Designing an antibody against a Clostridium ABC-three component protein

Our target is ABC-three component system middle component 6 from Clostridium, or possibly one domain of it.

The target sequence is: MILPSKHVKLSESLIGLGAFIIELLNNEPMSLEDSWERFNKEYIDTEIIRKKHNIDTYIDAIMLLYMVGAIEINDKEELICI

We start from this antibody Fv: VH: EVQLQESGPSLVKPSQTLSLTCSVTGDSVSSNGFSWIRKFPGNKLEYMGYISFLGYTYYHPSLKSRISITRDTSKNQYYLQLNSVTTEDTATYYCARKKGEYWGQGTSVTVSS VL: DIVLTQSPATLSVTPGDSVSLSCRASQSVGYYLHWYQQKSHESPRLLIKYASQLESGIPSRFSGSGSGTDFTLSINSVETEDFGMYFCQQTDDYPYTFGGGTKLEIK

Modelled complex:
């Protein structure tokens, strides 16, 4: 679900998920794999985000961020915030 | 330049609520996450909790029953409430950007009868 | 909780000496270990983030190394302004924790 709706919370939408990914990458560049691990430690394990996301949903959020120009990939294949 | 400034009472009686304010300039409480950290007598530091740029909070498990971190984006401030304080809550309280990237000056709080 | 043990507790040196401060974690924290300086009557200042990344504005005589459980903060040619407390912090796993500190003092 790209946008929040009546039955989809912001933290469960791709837009909300993308916002948390931006916060994460603003701390350090990371590979996709490292960013997924860190996302779970920072937001899921802490219960900041209560719904677990699978890797496919996470990748969809990454792709959304890339398509809108919010992130890039550097020469080390790390995700970086623009 | 980012500046963080703590304010609030320096003396609180046991069983009362400690309320502190962090005023943020040079950054926005809606663009970054922010923390409360305290330093006890004897140089022990404790990470108390965090408020994300979306307003979600994390609290240290030992404080979870009596801590609240909130914010007011229109004033660019965030707040600490610590209920039912005891003398063991005597410490210097710091606000900090992210997890400790930049710290305020700190405010000394004594809990005493 | 992850316990960070800093050693030595106190390190007495003369300006110009090079020193190393140790931080050991009770379990691996990867590279999520940060170093802070706190001078008397001041707030902590971030020196090194992510084990080895020098924070902007920090003199290059400071460096960090290590990963996993064993970390070192090095100061090449200590200056008089460097005396004070040094803390490590882990941000790998909640609750985030700090070490007990190392006091760097003039001999």
């Amino acid at each position: 679900m790209i946008l929040p709706s009546k039955h989809v919370k912001l933290s469960e939408s791709l837009i909300g998920l993308g916002a948390f990914i931006i916060e994460l990458l603003n701390n350090e560049p990371m590979s996709l794999e490292d960013s997924w691990e860190r996302f779970n430690k920072e937001y899921i394990d802490t219960e900041i985000i209560r719904k677990k996301h699978n890797i496919d949903t996470y990748i969809d959020a990454i792709m959304l961020l890339y398509m809108v120009g919010a992130i890039e990939i550097n020469d080390k294949e790390e995700l970086i915030c623009i | 330049e980012v500046q963080l400034q703590e304010s609030g009472p320096s003396l609180v009686k046991p069983s009362q609520t400690l309320s502190l304010t962090c005023s943020v300039t040079g950054d926005s409480v809606s663009s970054n996450g922010f923390s409360w950290i305290r330093k006890f007598p004897g140089n022990k530091l404790e990470y108390m909790g965090y408020i994300s740029f979306l307003g979600y909070t994390y609290y240290h498990p030992s404080l979870k029953s009596r801590i609240s971190i909130t914010r007011d984006t229109s004033k660019n401030q965030y707040y600490l409430q610590l209920n039912s304080v005891t003398t063991e809550d005597t410490a210097t309280y710091y606000c900090a950007r992210k997890k400790g990237e930049y710290w305020g000056q700190g405010t000394s709080v004594t809990v005493s009868s | 909780d992850i316990v960070l043990t800093q050693s030595p507790a106190t390190l007495s040196v003369t300006p110009g000496d090079s020193v190393s401060l140790s931080c050991r974690a009770s379990q691996s924290v990867g590279y999520y270990l940060h170093w802070y300086q706190q001078k008397s009557h001041e707030s902590p200042r971030l020196l090194i983030k992510y084990a080895s990344q020098l924070e902007s504005g920090i003199p290059s005589r400071f460096s960090g190394s290590g990963s996993g459980t064993d970390f070192t903060l090095s100061i090449n040619s200590v200056e008089t302004e460097d005396f004070g407390m040094y803390f490590c912090q882990q941000t790998d796993d909640y609750p985030y924790t700090f070490g007990g500190g190392t006091k760097l003092e003039i001999k």

Numbering runs sequentially along each chain. The site on the target includes a largely hydrophobic helical patch at L10, G16, A19 and F20, followed by polar E23, N26 and N27. Helical R38, K41, E42 and Y43 lie between loops carrying E28 and D45 through I48. Every structure and binding effect we discuss is a computed prediction, and nothing has been measured. Each step tries its swaps on the working design, the best so far, and is compared with it.

Step 1. We make heavy T57L, light Y32Q and light Y50S, and predicted binding is greatly reduced. Light Y32 in CDR-L1 hydrogen-bonds to target E28 and lies against E28 and R38, while light Y50 in CDR-L2 also leans on E28. Heavy T57 in CDR-H2 only grazes target I48. The variant cannot be placed reliably. Losing both rings may be responsible, but we cannot separate the swaps, and we keep none.

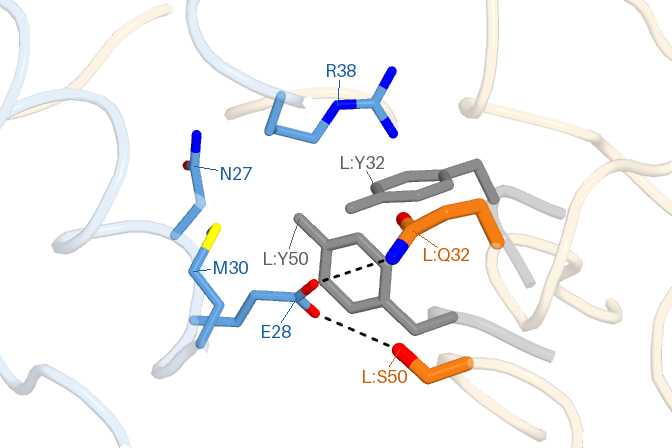
Light Y32Q and Y50S near target E28 and R38, with old side chains gray, new ones orange and target residues blue. The close-ups each come from a single predicted structure, whose polar contacts are dashed; the text counts only contacts that most of the models share.

Step 2. With light Y94W in CDR-L3, predicted binding is essentially unchanged. The tyrosine rests on target T46, whereas tryptophan hardly reaches it, and heavy Y50 loses its hydrogen bond to target E23. The larger ring offers no apparent advantage, so the working design stays.

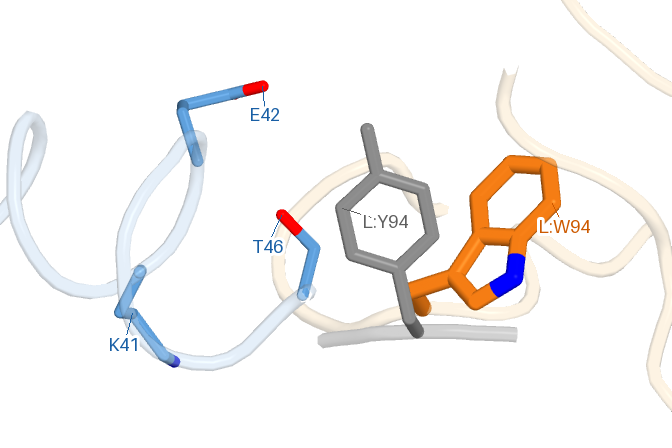
Light Y94W beside target K41, E42 and T46.

Step 3. Heavy G33N with light Y32E reduces predicted binding sharply. Heavy G33 in CDR-H1 just brushes target E23, and the light swap again removes the ring against target E28 and R38. No dependable pose emerges to show us new contacts. We discard both swaps.

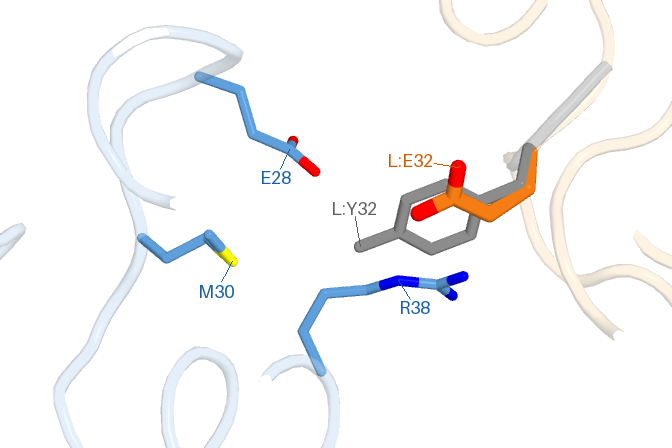
Light Y32E, laid onto the earlier design's pose, near target E28 and R38.

Step 4. Now light Y32E comes alone, and predicted binding is greatly reduced. The pose is again uncertain, so this swap suffices to do the damage. Glutamate might seem a partner for target R38, but it gives up the ring's packing and probably sets a negative charge where tyrosine bonded to target E28. Tyrosine stays.

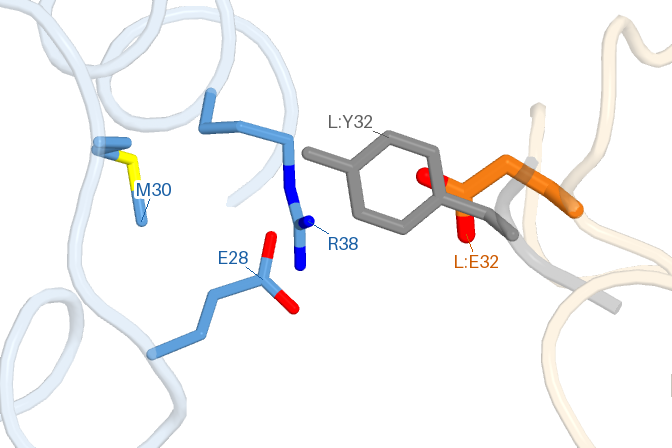
Light Y32E near target E28, M30 and R38.

Step 5. We pair light Y32M with light D92E and see a large reduction in predicted binding, with no trustworthy pose. Light D92 in CDR-L3 forms salt bridges with target R38 and K41, plus a backbone hydrogen bond to R38. Glutamate keeps the charge but lengthens the reach, and methionine lacks tyrosine's ring and hydroxyl. Either could matter, and both are dropped.

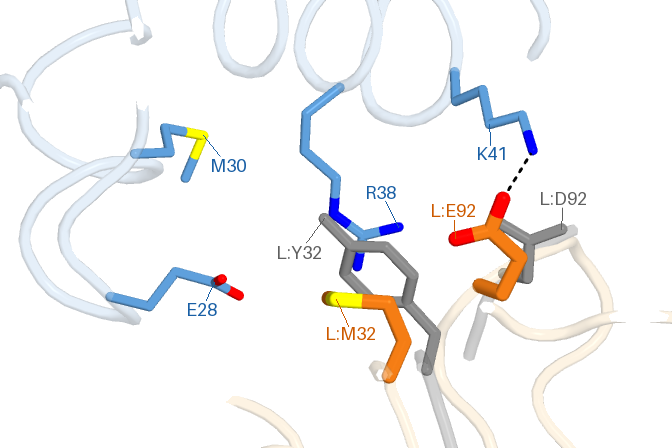
Light D92E and Y32M near target E28, R38 and K41.

Step 6. After heavy F53S in CDR-H2, predicted binding is clearly improved. Phenylalanine lies against target A19 and E23, with a backbone hydrogen bond to E23. Serine gives up the packing, keeps that bond and adds a second to E23. A small hydroxyl seems a better neighbour for a carboxylate than a hydrophobic ring. This becomes the working design.

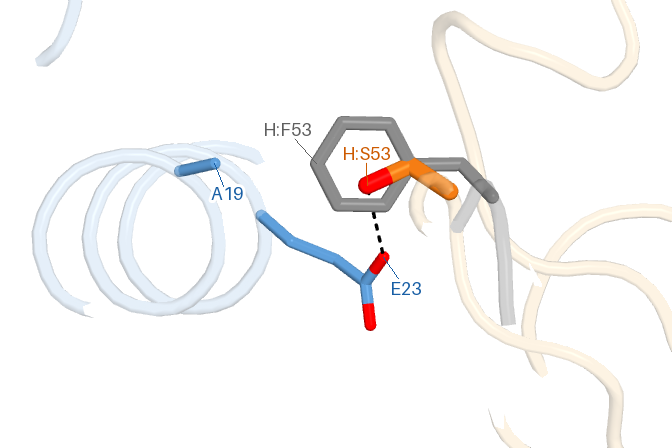
Heavy F53S beside target A19 and E23.

Step 7. Together, heavy N32D, heavy T57A and light Y31H greatly improve predicted binding. In CDR-L1, histidine retains the tyrosine's hydrogen bond to target E28 without its packing. Heavy A57, like threonine, only skims target I48. In CDR-H1, heavy D32 loses asparagine's hydrogen bond to target N26 and sits near the like charge of E23. Elsewhere, heavy K98 in CDR-H3 gains a hydrogen bond to target N27. That may help, but the contacts hardly explain so large a gain. All three swaps go forward.

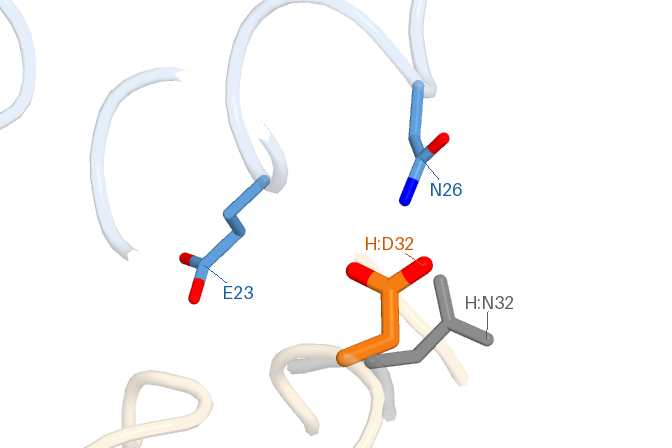
Heavy N32D near target E23 and N26.

Step 8. Next come heavy F34W and light Y94A, and predicted binding is plainly improved. Neither residue at heavy 34 in CDR-H1 touches the target consistently, and light A94 surrenders most of the contact with target T46. Heavy D32 no longer sits close to target E23, though heavy K98 loses a hydrogen bond to the target's N26 backbone. Eased repulsion is one possible explanation, but neither swap can claim it alone. Both join the working design.

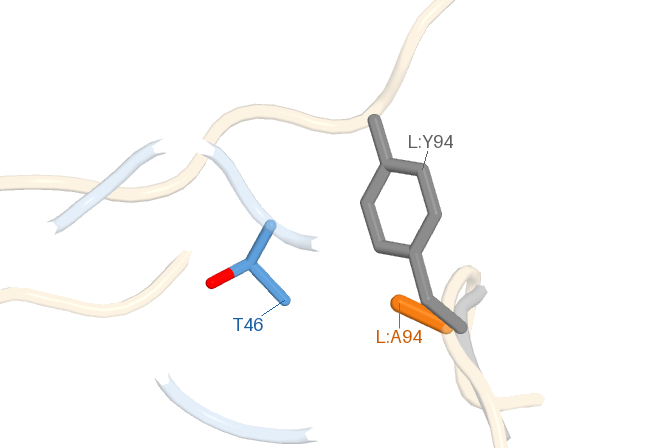
Light Y94A beside target T46.

Step 9. We try heavy G33R, S52N and S53N, and predicted binding is greatly reduced. Arginine forms salt bridges with target E23 and E42 and a hydrogen bond to Y43. However, heavy 52 in CDR-H2 shifts from target F20 to E23, and heavy 53 loses both bonds to E23. Heavy Y50 also releases E23, and heavy L54 leaves target L10 and G16. The new charge pairs apparently cannot pay for a disturbed CDR-H2. We keep nothing.

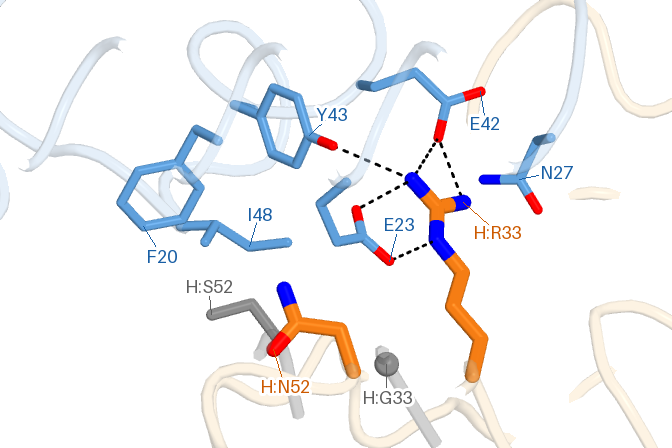
Heavy G33R and S52N among target F20, E23, E42 and Y43.

Step 10. Heavy S52G with light S52T leaves predicted binding reduced. Light 52 in CDR-L2 has no lasting target contact either way. Glycine at heavy 52 loses serine's packing on target F20, while heavy Y50 loses target E23 and I48 and heavy L54 loses L10. This suggests, without isolating the cause, that a side chain at heavy 52 helps seat the loop. Both serines remain.

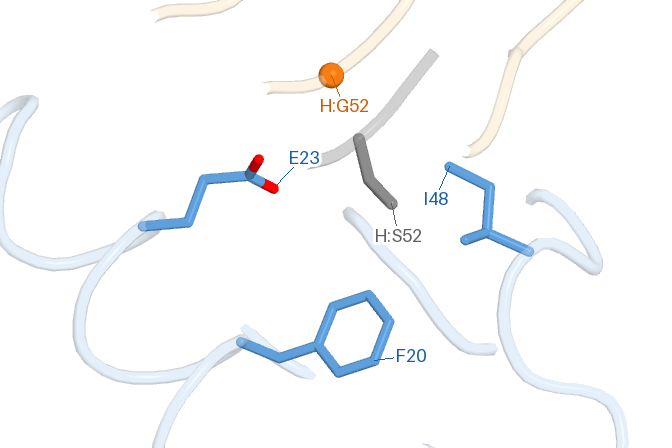
Heavy S52G near target F20, E23 and I48.

Step 11. Predicted binding is sharply reduced with heavy S52L, light H31N and light Y50L. Heavy L52 meets target Y43 and I48 instead of F20, and heavy Y50 and S53 each lose a hydrogen bond to target E23. Light N31 loses the bond to target E28, and light L50 gives up most of the packing on N27 and E28. Both chains lose contacts, so we cannot assign blame. The working design stands.

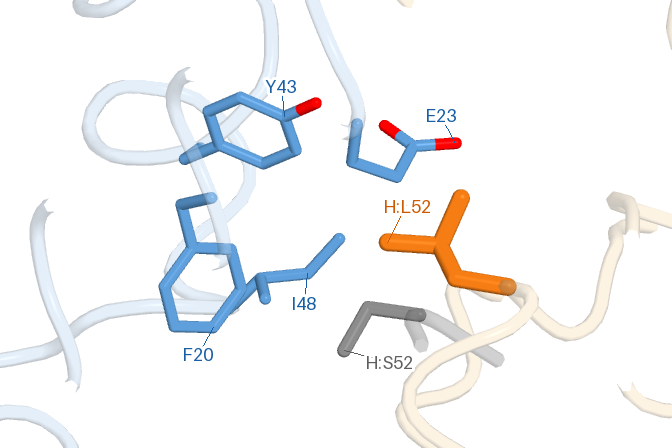
Heavy S52L among target F20, E23, Y43 and I48.

Step 12. For heavy S31W and Y56T, predicted binding is about the same. In CDR-H1, serine grazes target N26 and tryptophan finds no regular partner. In CDR-H2, heavy 56 exchanges packing on target S11 for packing on I48 and a hydrogen bond to its backbone. It looks like an even trade, and we adopt neither swap.

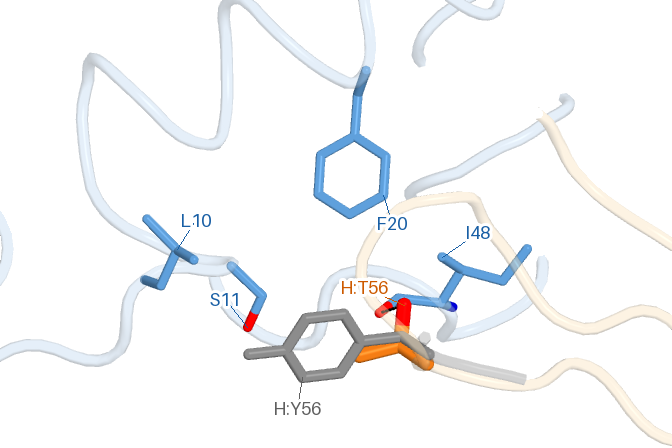
Heavy Y56T near target S11 and I48.

Step 13. Heavy S52I, on its own, greatly reduces predicted binding. Isoleucine still touches target F20 and now presses on E23 too. Heavy Y50 loses its contacts with target E23 and I48, and heavy S53 loses its backbone bond to E23. We infer that the branched, hydrophobic side chain crowds the glutamate and displaces its partners. Serine stays.

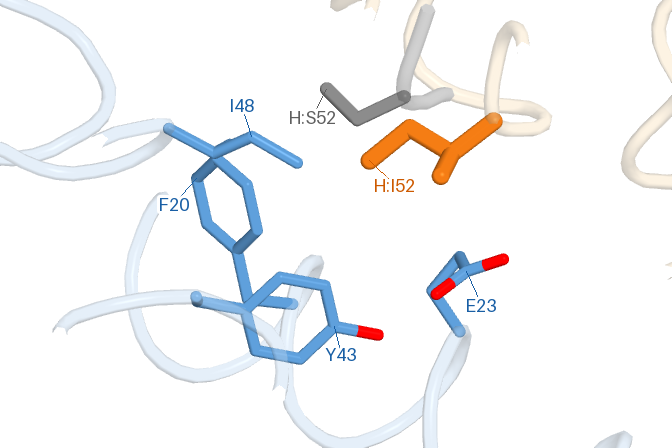
Heavy S52I beside target F20 and E23.

Step 14. Combining heavy G33Q, heavy Y58I and light T91W brings a large reduction in predicted binding. Heavy Q33 now lies against target E23, and heavy 58 in CDR-H2 keeps target I48 but loses T46. In CDR-L3, light W91 forfeits threonine's backbone hydrogen bond to target R38. Heavy Y56 bonds to E23 in place of heavy Y50, and heavy L54 leaves target L10. Added bulk may have shifted the interface, and all three swaps are set aside.

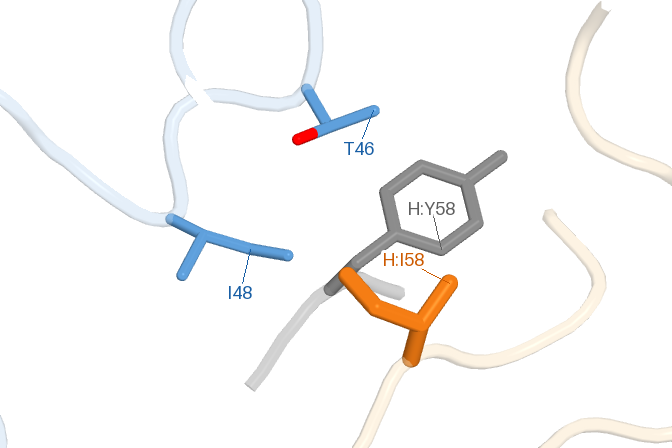
Heavy Y58I beside target T46 and I48.

Step 15. With heavy S52A and Y56L, predicted binding is effectively unchanged. The two positions leave target F20 and S11 respectively, and both settle on I48, which heavy Y50 vacates. Heavy D32 approaches the like charge of target E23 again, but the hydrogen bonds to E23 survive. Alanine seems small enough to preserve them. With no gain, we keep the working design.

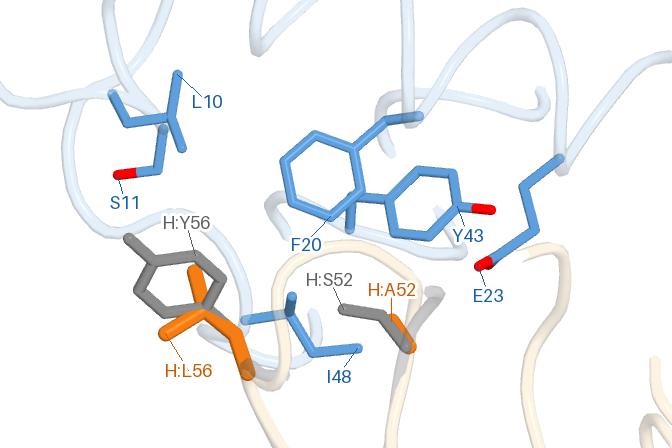
Heavy Y56L and S52A near target S11, F20 and I48.

Step 16. We introduce heavy Y50R, Y56P and Y58L in CDR-H2, and predicted binding is reduced. Arginine replaces tyrosine's hydrogen bond to target E23 and packing on I48 with salt bridges to E23 and E42. Proline contacts target I48 rather than S11, and leucine retains T46 and I48. Meanwhile, heavy K99 in CDR-H3 lies near the like charge of target R38, and heavy K64 in the framework loses its salt bridge to target E47. These costs may outweigh the new bridges. None of the swaps is kept.

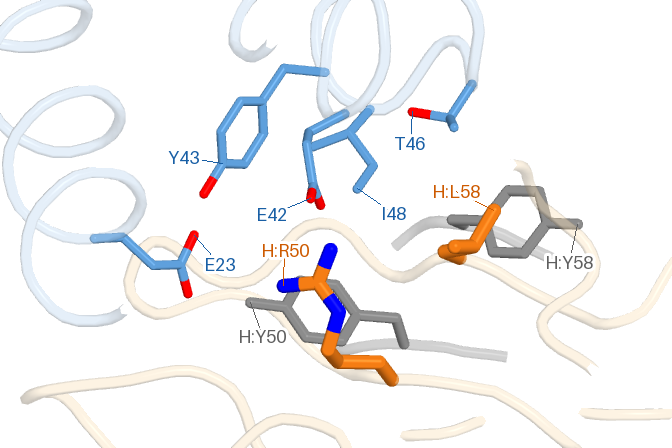
Heavy Y50R and Y58L near target E23, E42, T46 and I48.

Step 17. Heavy G33D with L54R reduces predicted binding drastically, and no reliable pose is found. Heavy L54 in CDR-H2 nestles against target L10, G16, A19 and F20, an unlikely home for a charge. Aspartate at heavy 33 could also repel target E23. Either might explain the result, and we discard both.

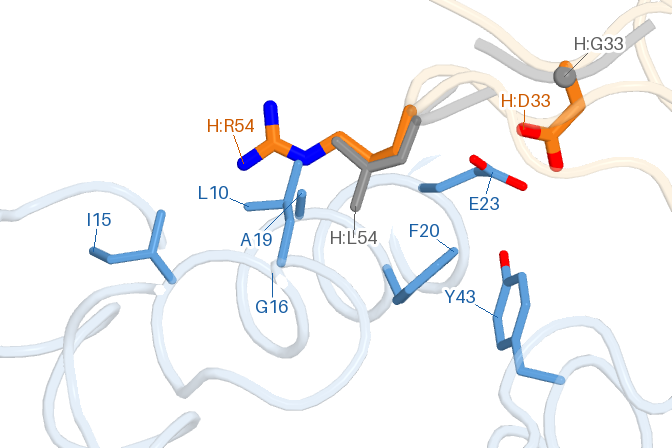
Heavy L54R and G33D, laid onto the earlier design's pose, near target L10, G16, A19, F20 and E23.

Step 18. With heavy K98R alone, predicted binding is plainly reduced. Lysine hydrogen-bonds to target N27, whereas arginine forms a salt bridge with E42. Heavy Y50 and S53 each lose a hydrogen bond to target E23, although heavy Y56 gains one. The charge is the same, so arginine's larger head probably rearranges its surroundings. Lysine stays.

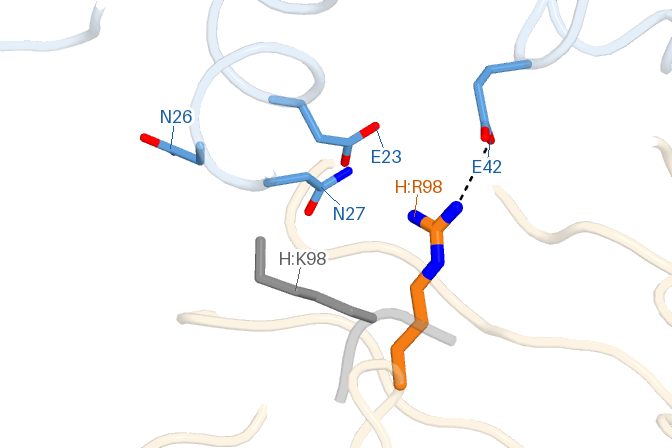
Heavy K98R near target N27, E23 and E42.

The best design overall comes from step 8. It carries heavy N32D, F34W, F53S and T57A with light Y31H and Y94A. Its modelled interface is confident, and its predicted binding is greatly improved over the start.

Its sequence is: VH: EVQLQESGPSLVKPSQTLSLTCSVTGDSVSSDGWSWIRKFPGNKLEYMGYISSLGYAYYHPSLKSRISITRDTSKNQYYLQLNSVTTEDTATYYCARKKGEYWGQGTSVTVSS VL: DIVLTQSPATLSVTPGDSVSLSCRASQSVGHYLHWYQQKSHESPRLLIKYASQLESGIPSRFSGSGSGTDFTLSINSVETEDFGMYFCQQTDDAPYTFGGGTKLEIK

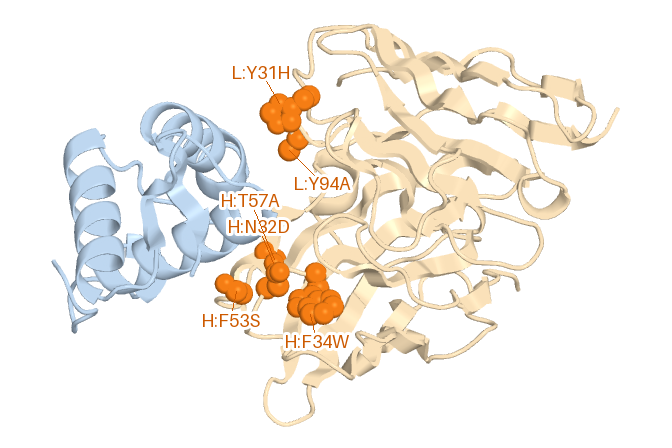
The final complex, with the target pale blue, the binder pale orange and side chains that differ from the start as orange spheres.

So what does this target want? Around target E23, the predictions favor hydrogen-bonding hydroxyls at heavy Y50 and S53, with a small serine or alanine at heavy 52. They favor hydrophobic heavy L54 on the target's F20 patch and heavy Y58 over T46 and I48, while heavy 56 is more permissive. The preferred design places heavy lysines 98, 99 and 64 against target N27, E42 and E47.

On the light chain, the predictions favor aromatic Y32 against target E28 and R38. The preferred design supports it with H31 and Y50 at E28, T91 at R38, and acidic D92 bridging R38 and K41. Light 94 appears not to need a ring.

The predictions argue against glutamate at light 32, bulk at heavy 52 and arginine at heavy 98. Every replacement of heavy G33 also fares badly, though always alongside other swaps. Above all, they favor preserving the fit around target E23 and E28 over adding salt bridges that disturb it.